# Nanobody substitutions against a DUF2188 domain

The target is a DUF2188 domain-containing protein from Microbacteriaceae.

Target sequence: MTQNDVTTRSNRGQWENAVEGRPELSASFSSREEAVDQGRAVADELGSRHTVEEAEATGAVTDED

Starting nanobody, numbered sequentially rather than by an antibody scheme: QVQLQESGGGLVQAGGSLRLSCAASERISSLGNIGWFRQGPGKEREFAAAINLKTSAMYYADSVKGRFTISRDNDKNTVYLQMNSLKPDDTAVYYCAAARDSLFGRWMRESDADYWGQGTQVTVSS

Backbone model:
Amino acid sequence: MTQNDVTTRSNRGQWENAVEGRPELSASFSSREEAVDQGRAVADELGSRHTVEEAEATGAVTDED
Amino acid sequence: QVQLQESGGGLVQAGGSLRLSCAASERISSLGNIGWFRQGPGKEREFAAAINLKTSAMYYADSVKGRFTISRDNDKNTVYLQMNSLKPDDTAVYYCAAARDSLFGRWMRESDADYWGQGTQVTVSS
């Protein structure tokens, strides 16, 4: 994990954007769409990578920014 | 000009739960951020949780992440803090705070807050 990289992942019905090394920038959302949109915006602002992890093993969708 | 009134504090055993409410005197849709700070005995006041009312982003301090959940009810002009799995270290006066500015991509700092409640005591016994 590289400093400022943004990972969007689900956790028990919510979606979290985790920003490596930046807990003050990490946020949670009730929808995947909001989390992905905001995670991309944060990564763009920081000049870092945005990765989307799928919650379940089956039917996973990966967004490689 | 916005008044914030906390409620729901009290005494609870470790492992228990409490739900705090922060009622605003006017529509919370006019605010950018609203959330909670806490001050434990002999400690400086620290950020606990907040919600950005424009983006719906929810921010949590690492010490409460996974245990506390912030939510809102716009119709009641109220923000809630559900506190689960409480520990003695969670003992503090909890303050509701609000900022008119929408803060992009980050949690609210004390200097961002324009309005403060009077605080409600939460005590977690071991």
């Amino acid at each position: 994990m590289t400093q400022n990289d943004v990972t969007t992942r689900s956790n028990r019905g919510q979606w979290e954007n985790a920003v490596e090394g930046r807990p003050e920038l990490s946020a949670s959302f009730s929808s995947r769409e909001e989390a992905v949109d905001q995670g991309r915006a944060v990564a763009d602002e920081l000049g870092s990578r945005h990765t989307v992890e799928e919650a379940e093993a089956t039917g996973a969708v990966t967004d490689e920014d | 000009q916005v008044q914030l009134q906390e409620s729901g504090g009290g005494l609870v055993q470790a492992g228990g739960s409490l739900r705090l409410s922060c009622a605003a005197s006017e529509r919370i849709s006019s605010l950018g951020n609203i959330g909670w700070f806490r001050q434990g005995p002999g400690k400086e006041r620290e950020f606990a949780a907040a919600i950005n009312l424009k983006t719906s982003a929810m921010y949590y301090a690492d010490s409460v992440k996974g245990r506390f959940t912030i939510s809102r009810d716009n119709d009641k002009n109220t923000v809630y803090l559900q506190m689960n799995s409480l520990k003695p270290d969670d003992t503090a006066v909890y303050y509701c705070a609000a900022a008119r500015d929408s803060l992009f991509g980050r949690w609210m700092r004390e200097s961002d807050a324009d309005y403060w409640g009077q605080g409600t005591q939460v005590t977690v016994s071991s």

All structures and binding effects here are computed, and none has been measured.

## N to D at position 52, Y to W at 59, D to P at 101, F to P at 104

Q: What do these substitutions in the nanobody's CDR2 and CDR3 loops do?

A: The candidate outperforms the start in silico and becomes the current lead. Y59 lay against target S26 and A27; W59 keeps A27 and hydrogen-bonds to the target's E24 backbone, plausibly through its indole NH. Binder positions 52 and 101 make no lasting contact before or after, and 104 loses a faint touch on target Q38. Prolines may stiffen CDR3, but no single substitution can take the credit.

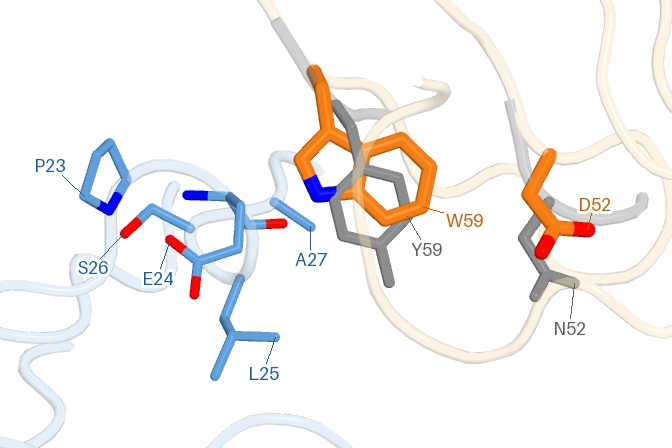
Y to W at position 59 and N to D at 52, with old side chains gray, new ones orange and target P23 to A27 blue. These views use one predicted model apiece and draw its polar contacts as dashes; only those that persist from model to model count as bonds in the text.

## I to V at position 34

Q: Can this CDR1 side chain spare a carbon?

A: The predicted loss is large, and no reliable binding pose emerges. Binder I34 has no lasting target contact, so the interface offers no explanation. It may support the nanobody's own core.

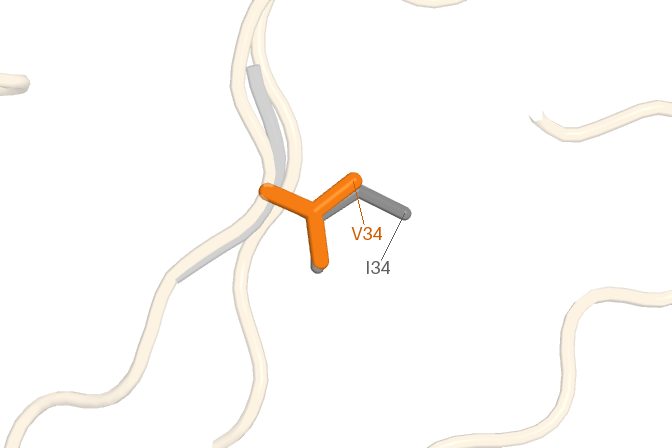
I to V at position 34, overlaid on the lead's pose, with no target residue close enough to draw.

## M to T at position 58, W to Y at 59, S to R at 102, W to R at 107

Q: How do these changes across CDR2 and CDR3 fare?

A: They are predicted to impair binding severely, leaving the placement uncertain. In the current lead, M58 rests on target Q14, S28 and F29, and W107 on target P23 and E24, while S102 makes no lasting contact. Arginine might suit the acidic E24, but it lacks tryptophan's broad ring. The cause is not isolated.

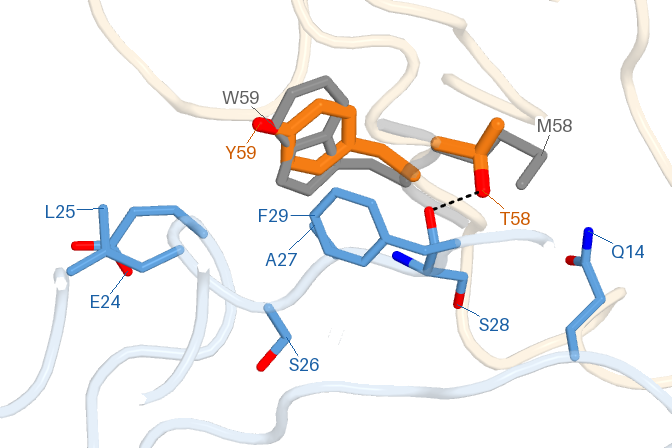
M to T at position 58 and W to Y at 59, with target Q14 and E24 to F29.

## A to V at position 57

Q: What happens when this CDR2 alanine grows?

A: The candidate is far inferior by the score and has no dependable pose. Binder A57 sits against target F29. Valine is also hydrophobic, so its branched bulk is the likelier problem.

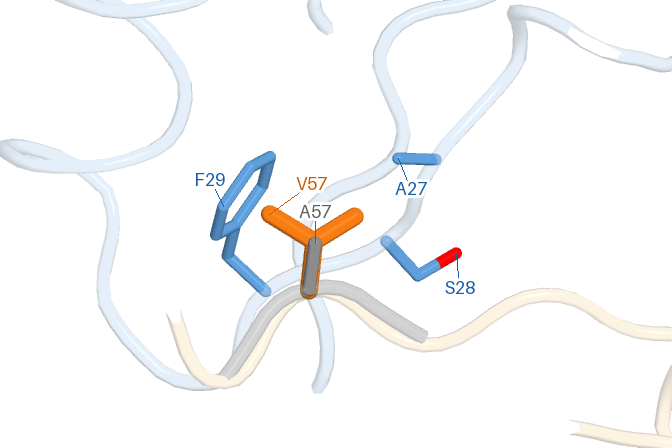
A to V at position 57, overlaid on the lead's pose beside target A27, S28 and F29.

## T to N at position 55

Q: Are these polar residues interchangeable in CDR2?

A: The swap is predicted to be very harmful, and the model cannot settle on a complex. Binder T55 only grazes target F29 and E34, which hardly explains so much. Threonine may help shape the loop.

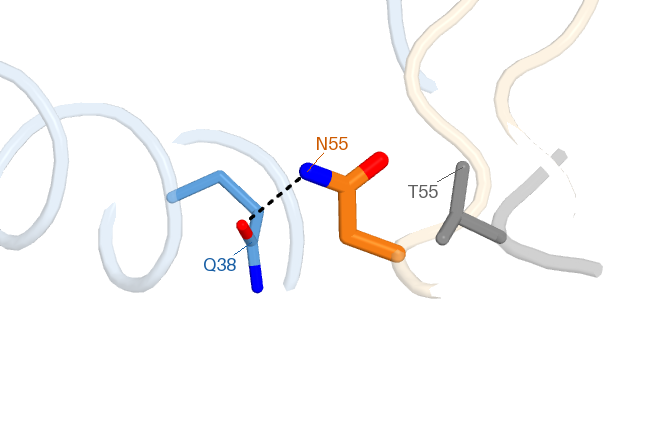
T to N at position 55, with target Q38.

## T to V at position 55, S to R at 56, A to L at 57, R to G at 106

Q: What comes of rewriting this CDR2 stretch and one CDR3 residue?

A: The candidate underperforms badly in silico, with no trustworthy pose. Binder S56 skims target S28 and F29, so arginine and leucine may crowd that surface. Glycine also removes the R106 side chain, which lies against target E24. Any of the four could contribute.

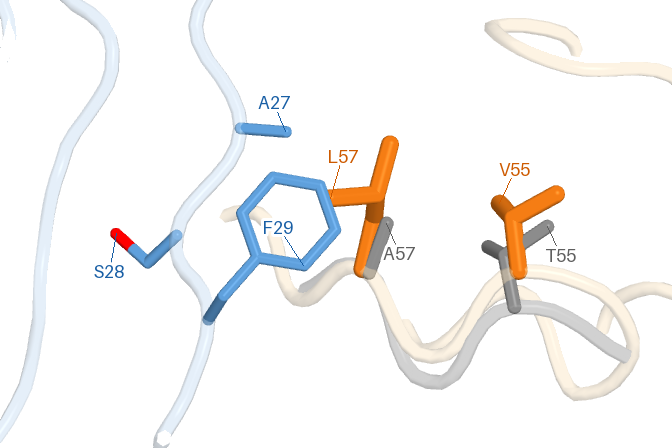
A to L at position 57 and T to V at 55, overlaid on the lead's pose near target A27 to F29.

## N to A at position 33, W to Y at 59, A to G at 99, W to R at 107

Q: How does a candidate altered in all three CDRs compare?

A: It shows a steep predicted loss and no convincing pose. Binder N33 and A99 have no lasting target contact, whereas both tryptophans hydrogen-bond to the target's E24 backbone, W107 through its own backbone. Replacing their rings is a plausible but unproven cause.

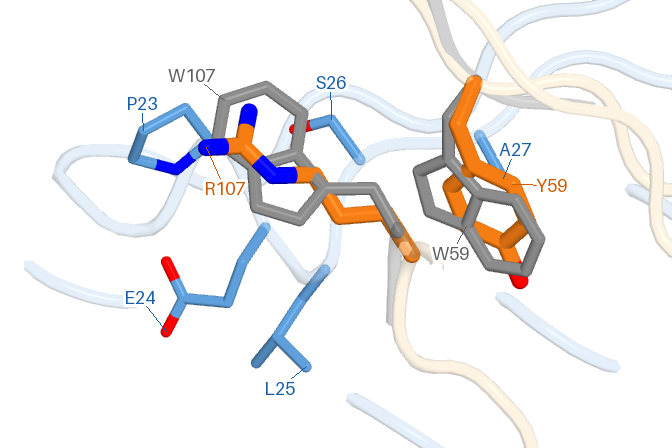
W to Y at position 59 and W to R at 107, with target P23 to A27.

## A to F at position 57, W to Y at 59, G to S at 105, R to Q at 106

Q: What does this pairing of CDR2 and CDR3 changes bring?

A: Predicted binding is greatly impaired, and the pose is unresolved. Phenylalanine could stack with target F29 but may not fit. Binder G105 brushes target E24 and L25, and glutamine removes the positive charge beside E24. These effects cannot be separated.

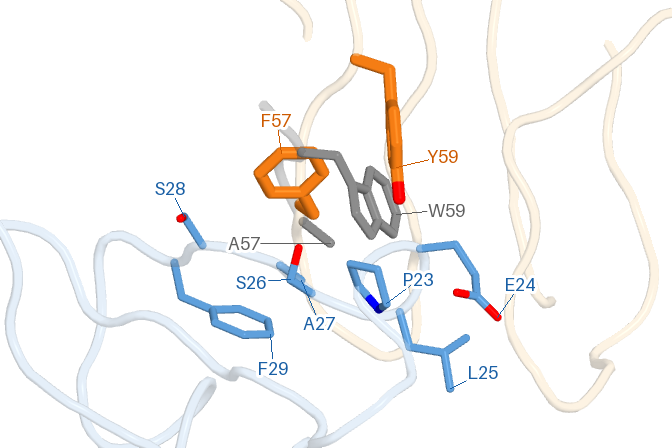
A to F at position 57 and W to Y at 59, with target P23 to F29.

## M to A at position 58

Q: What if this CDR2 side chain is shortened?

A: The predicted loss is severe, with no reliable complex. Binder M58 shares a backbone hydrogen bond with target S28. Alanine could still make that bond, so the side chain's packing across target Q14, S28 and F29 probably matters.

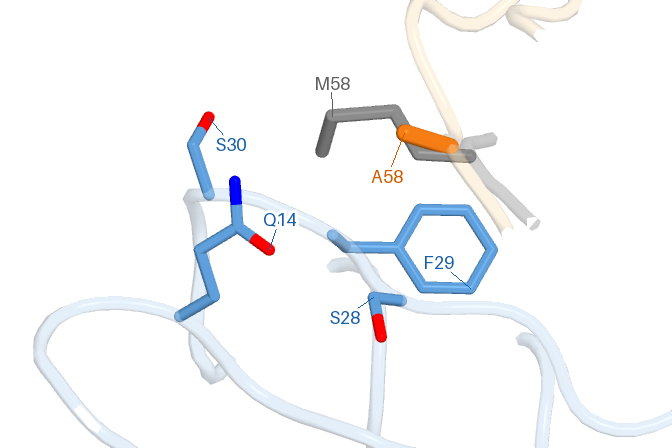
M to A at position 58, overlaid on the lead's pose near target Q14 and S28 to S30.

## M to I at position 58

Q: Can a similarly sized hydrophobic residue stand in?

A: Isoleucine is far inferior by the score, and its candidate is not placed with confidence. Taken with alanine, this suggests that the surface around target Q14 and F29 suits methionine's long, flexible, unbranched shape.

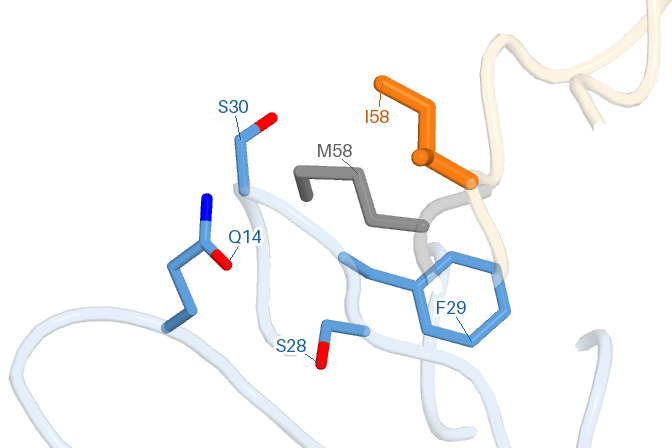
M to I at position 58, with target Q14 and S28 to S30.

## W to E at position 59

Q: How does an acid fare at this CDR2 position?

A: It is predicted to be highly harmful, and no clear pose remains. Glutamate has no ring to lay on target A27 and no side-chain donor for the target's E24 backbone. Its charge may also repel E24.

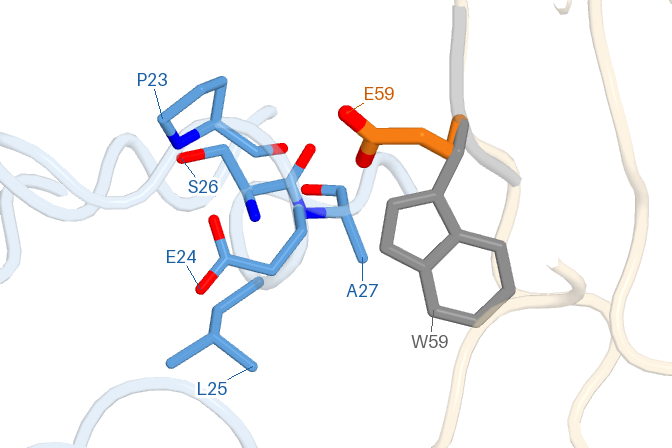
W to E at position 59, overlaid on the lead's pose beside target P23 to A27.

## T to S at position 55, S to G at 56, A to L at 57, R to Y at 106

Q: What follows from two smaller residues, a leucine and a tyrosine?

A: The candidate greatly underperforms the current lead in silico and lacks a credible pose. Serine and glycine may loosen CDR2, leucine may crowd target F29, and tyrosine removes the charge next to target E24. None is tested alone.

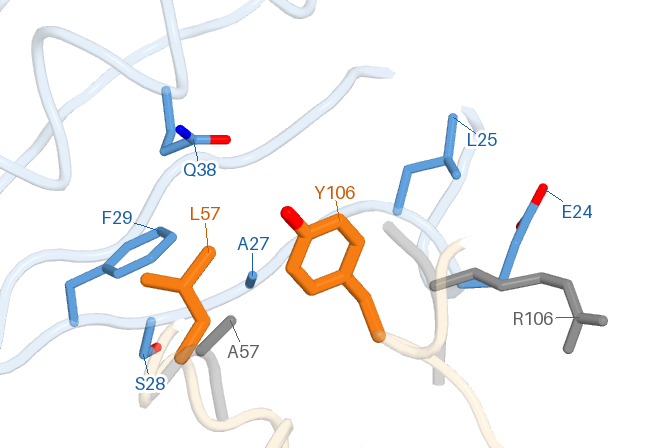
R to Y at position 106 and A to L at 57, overlaid on the lead's pose near target E24, L25 and F29.

## S to D at position 56, G to D at 105, R to L at 106, W to Y at 107

Q: What is the effect of this more acidic combination?

A: The predicted loss is large, and the binding mode is uncertain. Adding aspartates and removing arginine may disfavor approach to this acidic target, especially at E24. Tyrosine also offers target P23 a smaller ring. The blame cannot be apportioned.

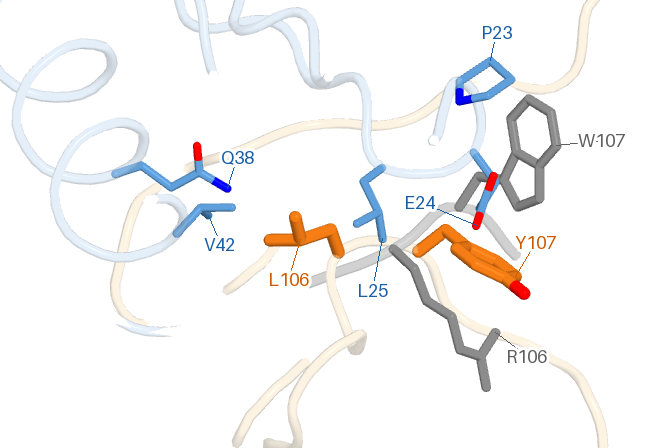
W to Y at position 107 and R to L at 106, with target P23 to L25, Q38 and V42.

## N to A at position 33

Q: What does this CDR1 substitution do alone?

A: It brings a large predicted gain, and the candidate becomes the current lead. Neither residue has a lasting target contact, so any explanation is indirect; alanine may help the neighboring loops settle. Its earlier appearance in a losing combination shows how grouped changes can hide a useful one.

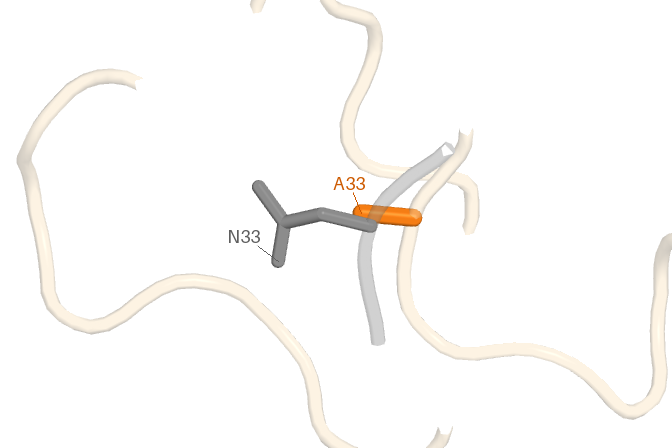
N to A at position 33, with no target residue close enough to draw.

## T to Y at position 55

Q: How does an aromatic ring fare here in CDR2?

A: The candidate is far inferior by the score. Where T55 grazed target F29 and E34, Y55 lies on target D37, Q38 and A41. The pose shifts, bringing binder L103 onto target E45 and binder P104 onto target A41. Meanwhile binder M58 leaves target Q14, binder K65 loses its salt bridge to target E16, and binder G66 loses its hydrogen bond to target R12. The new packing apparently fails to compensate.

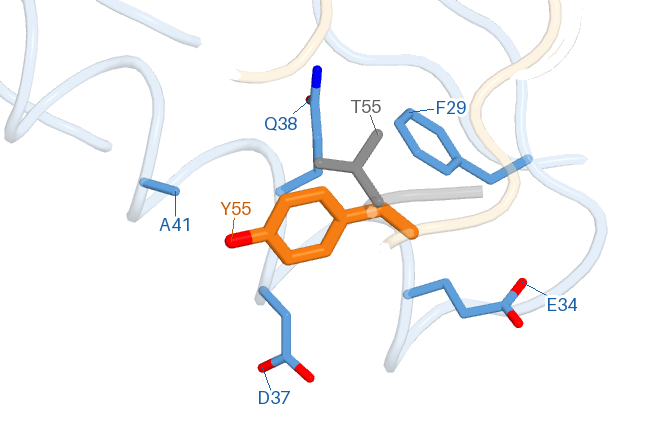
T to Y at position 55, with the old binder overlaid on the new pose near target F29, E34, D37, Q38 and A41.

## S to R at position 56, A to I at 57, M to A at 58, G to D at 105

Q: What happens when bulk is redistributed along CDR2 and CDR3 gains an acid?

A: Binding is predicted to be badly impaired, with no dependable pose. Larger residues now face target F29, while methionine's packing is removed, a change already costly alone. Aspartate near target E24 may add repulsion.

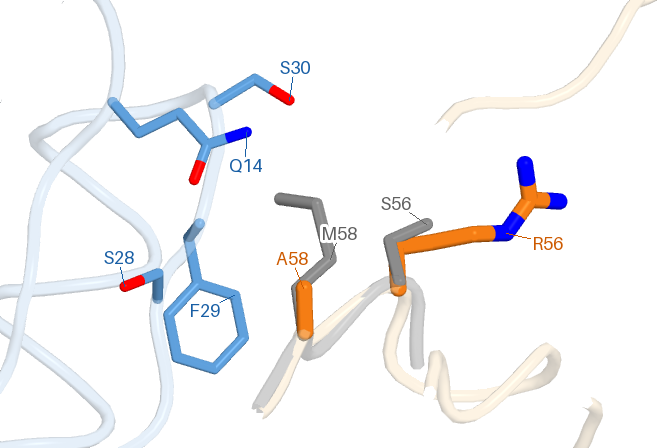
M to A at position 58 and S to R at 56, overlaid on the lead's pose near target Q14 and S28 to S30.

## A to H at position 57

Q: Does a polar ring suit this position?

A: Histidine is predicted to be very harmful, leaving the complex unresolved. It differs chemically from valine, but both exceed alanine in size, suggesting little room against target F29.

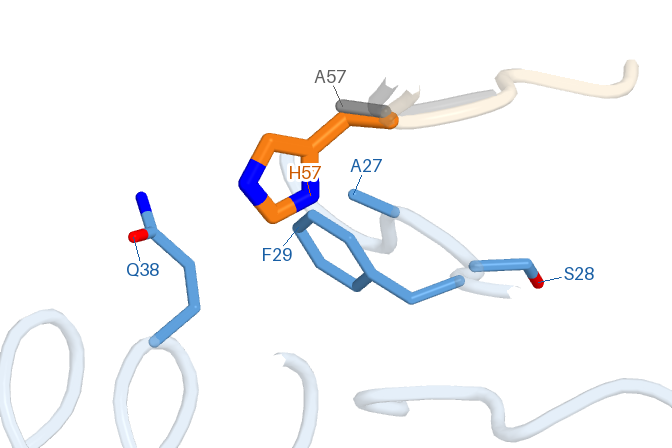
A to H at position 57, overlaid on the lead's pose near target A27 to F29 and Q38.

## A to T at position 57, W to V at 59, R to I at 106, W to Y at 107

Q: How do three branched residues and a tyrosine compare?

A: They underperform heavily in silico, without a convincing pose. Threonine adds bulk at target F29, valine cannot donate tryptophan's hydrogen bond, and both CDR3 side chains against target E24 change. Their individual costs are unknown.

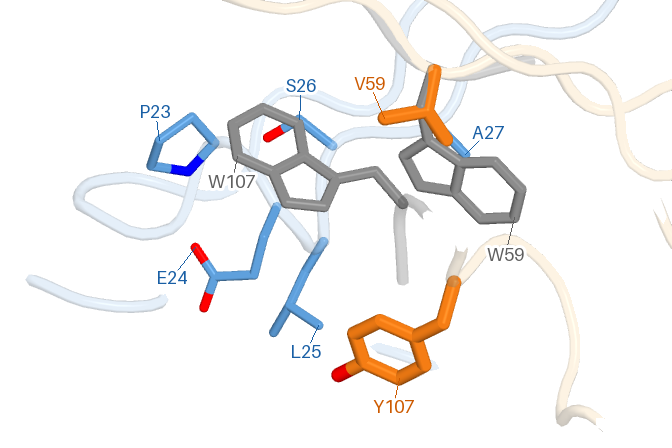
W to Y at position 107 and W to V at 59, overlaid on the lead's pose beside target P23 to A27.

## A to I at position 57, M to A at 58, G to S at 105, W to L at 107

Q: What does this mostly aliphatic set do?

A: The result is a large predicted loss with no reliable placement. Shortening binder M58 could suffice, though isoleucine may also crowd target F29, and leucine lacks a flat face for target P23.

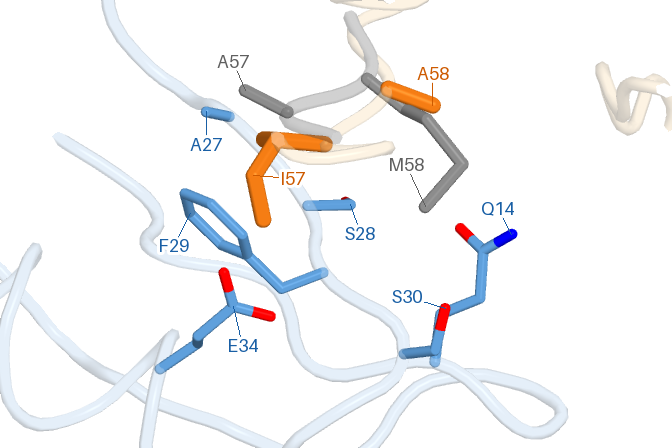
M to A at position 58 and A to I at 57, overlaid on the lead's pose near target Q14, A27 to S30 and E34.

## The resulting design

The best design carries N to A at position 33, N to D at 52, Y to W at 59, D to P at 101 and F to P at 104. It far outperforms the start in silico, and its interface is modelled with confidence.

Final sequence: QVQLQESGGGLVQAGGSLRLSCAASERISSLGAIGWFRQGPGKEREFAAAIDLKTSAMWYADSVKGRFTISRDNDKNTVYLQMNSLKPDDTAVYYCAAARPSLPGRWMRESDADYWGQGTQVTVSS

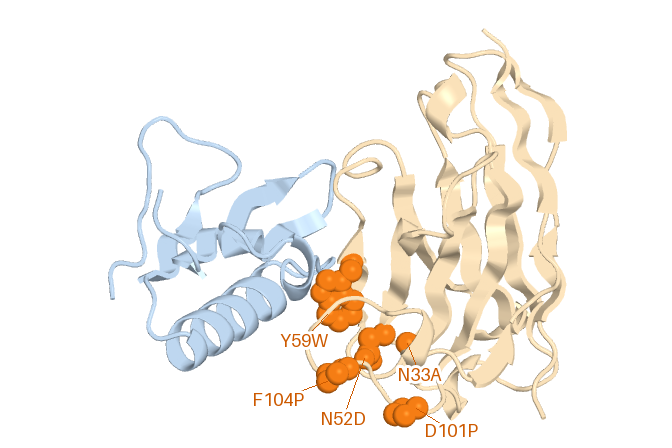
The final complex, with the target pale blue, the binder pale orange and side chains that differ from the start as orange spheres.

## What this target wants

Along the target's A27 to F29 loop, the predictions favor a small alanine at binder position 57, a flexible methionine at 58 and tryptophan at 59, which also reaches the target's E24 backbone. At the helical target residues P23 and E24, they favor keeping binder R106 and W107, although these are changed only in combinations. The framework contributes too: binder Y60 hydrogen-bonds to target Q14, K65 pairs with target E16, and the G66 backbone bonds to target R12.

Away from the main contacts, the predictions favor binder A33, I34 and T55. They disfavor enlarging position 57, shortening or branching 58, placing an acid at 59, and gaining packing through tyrosine at 55 at the expense of framework contacts.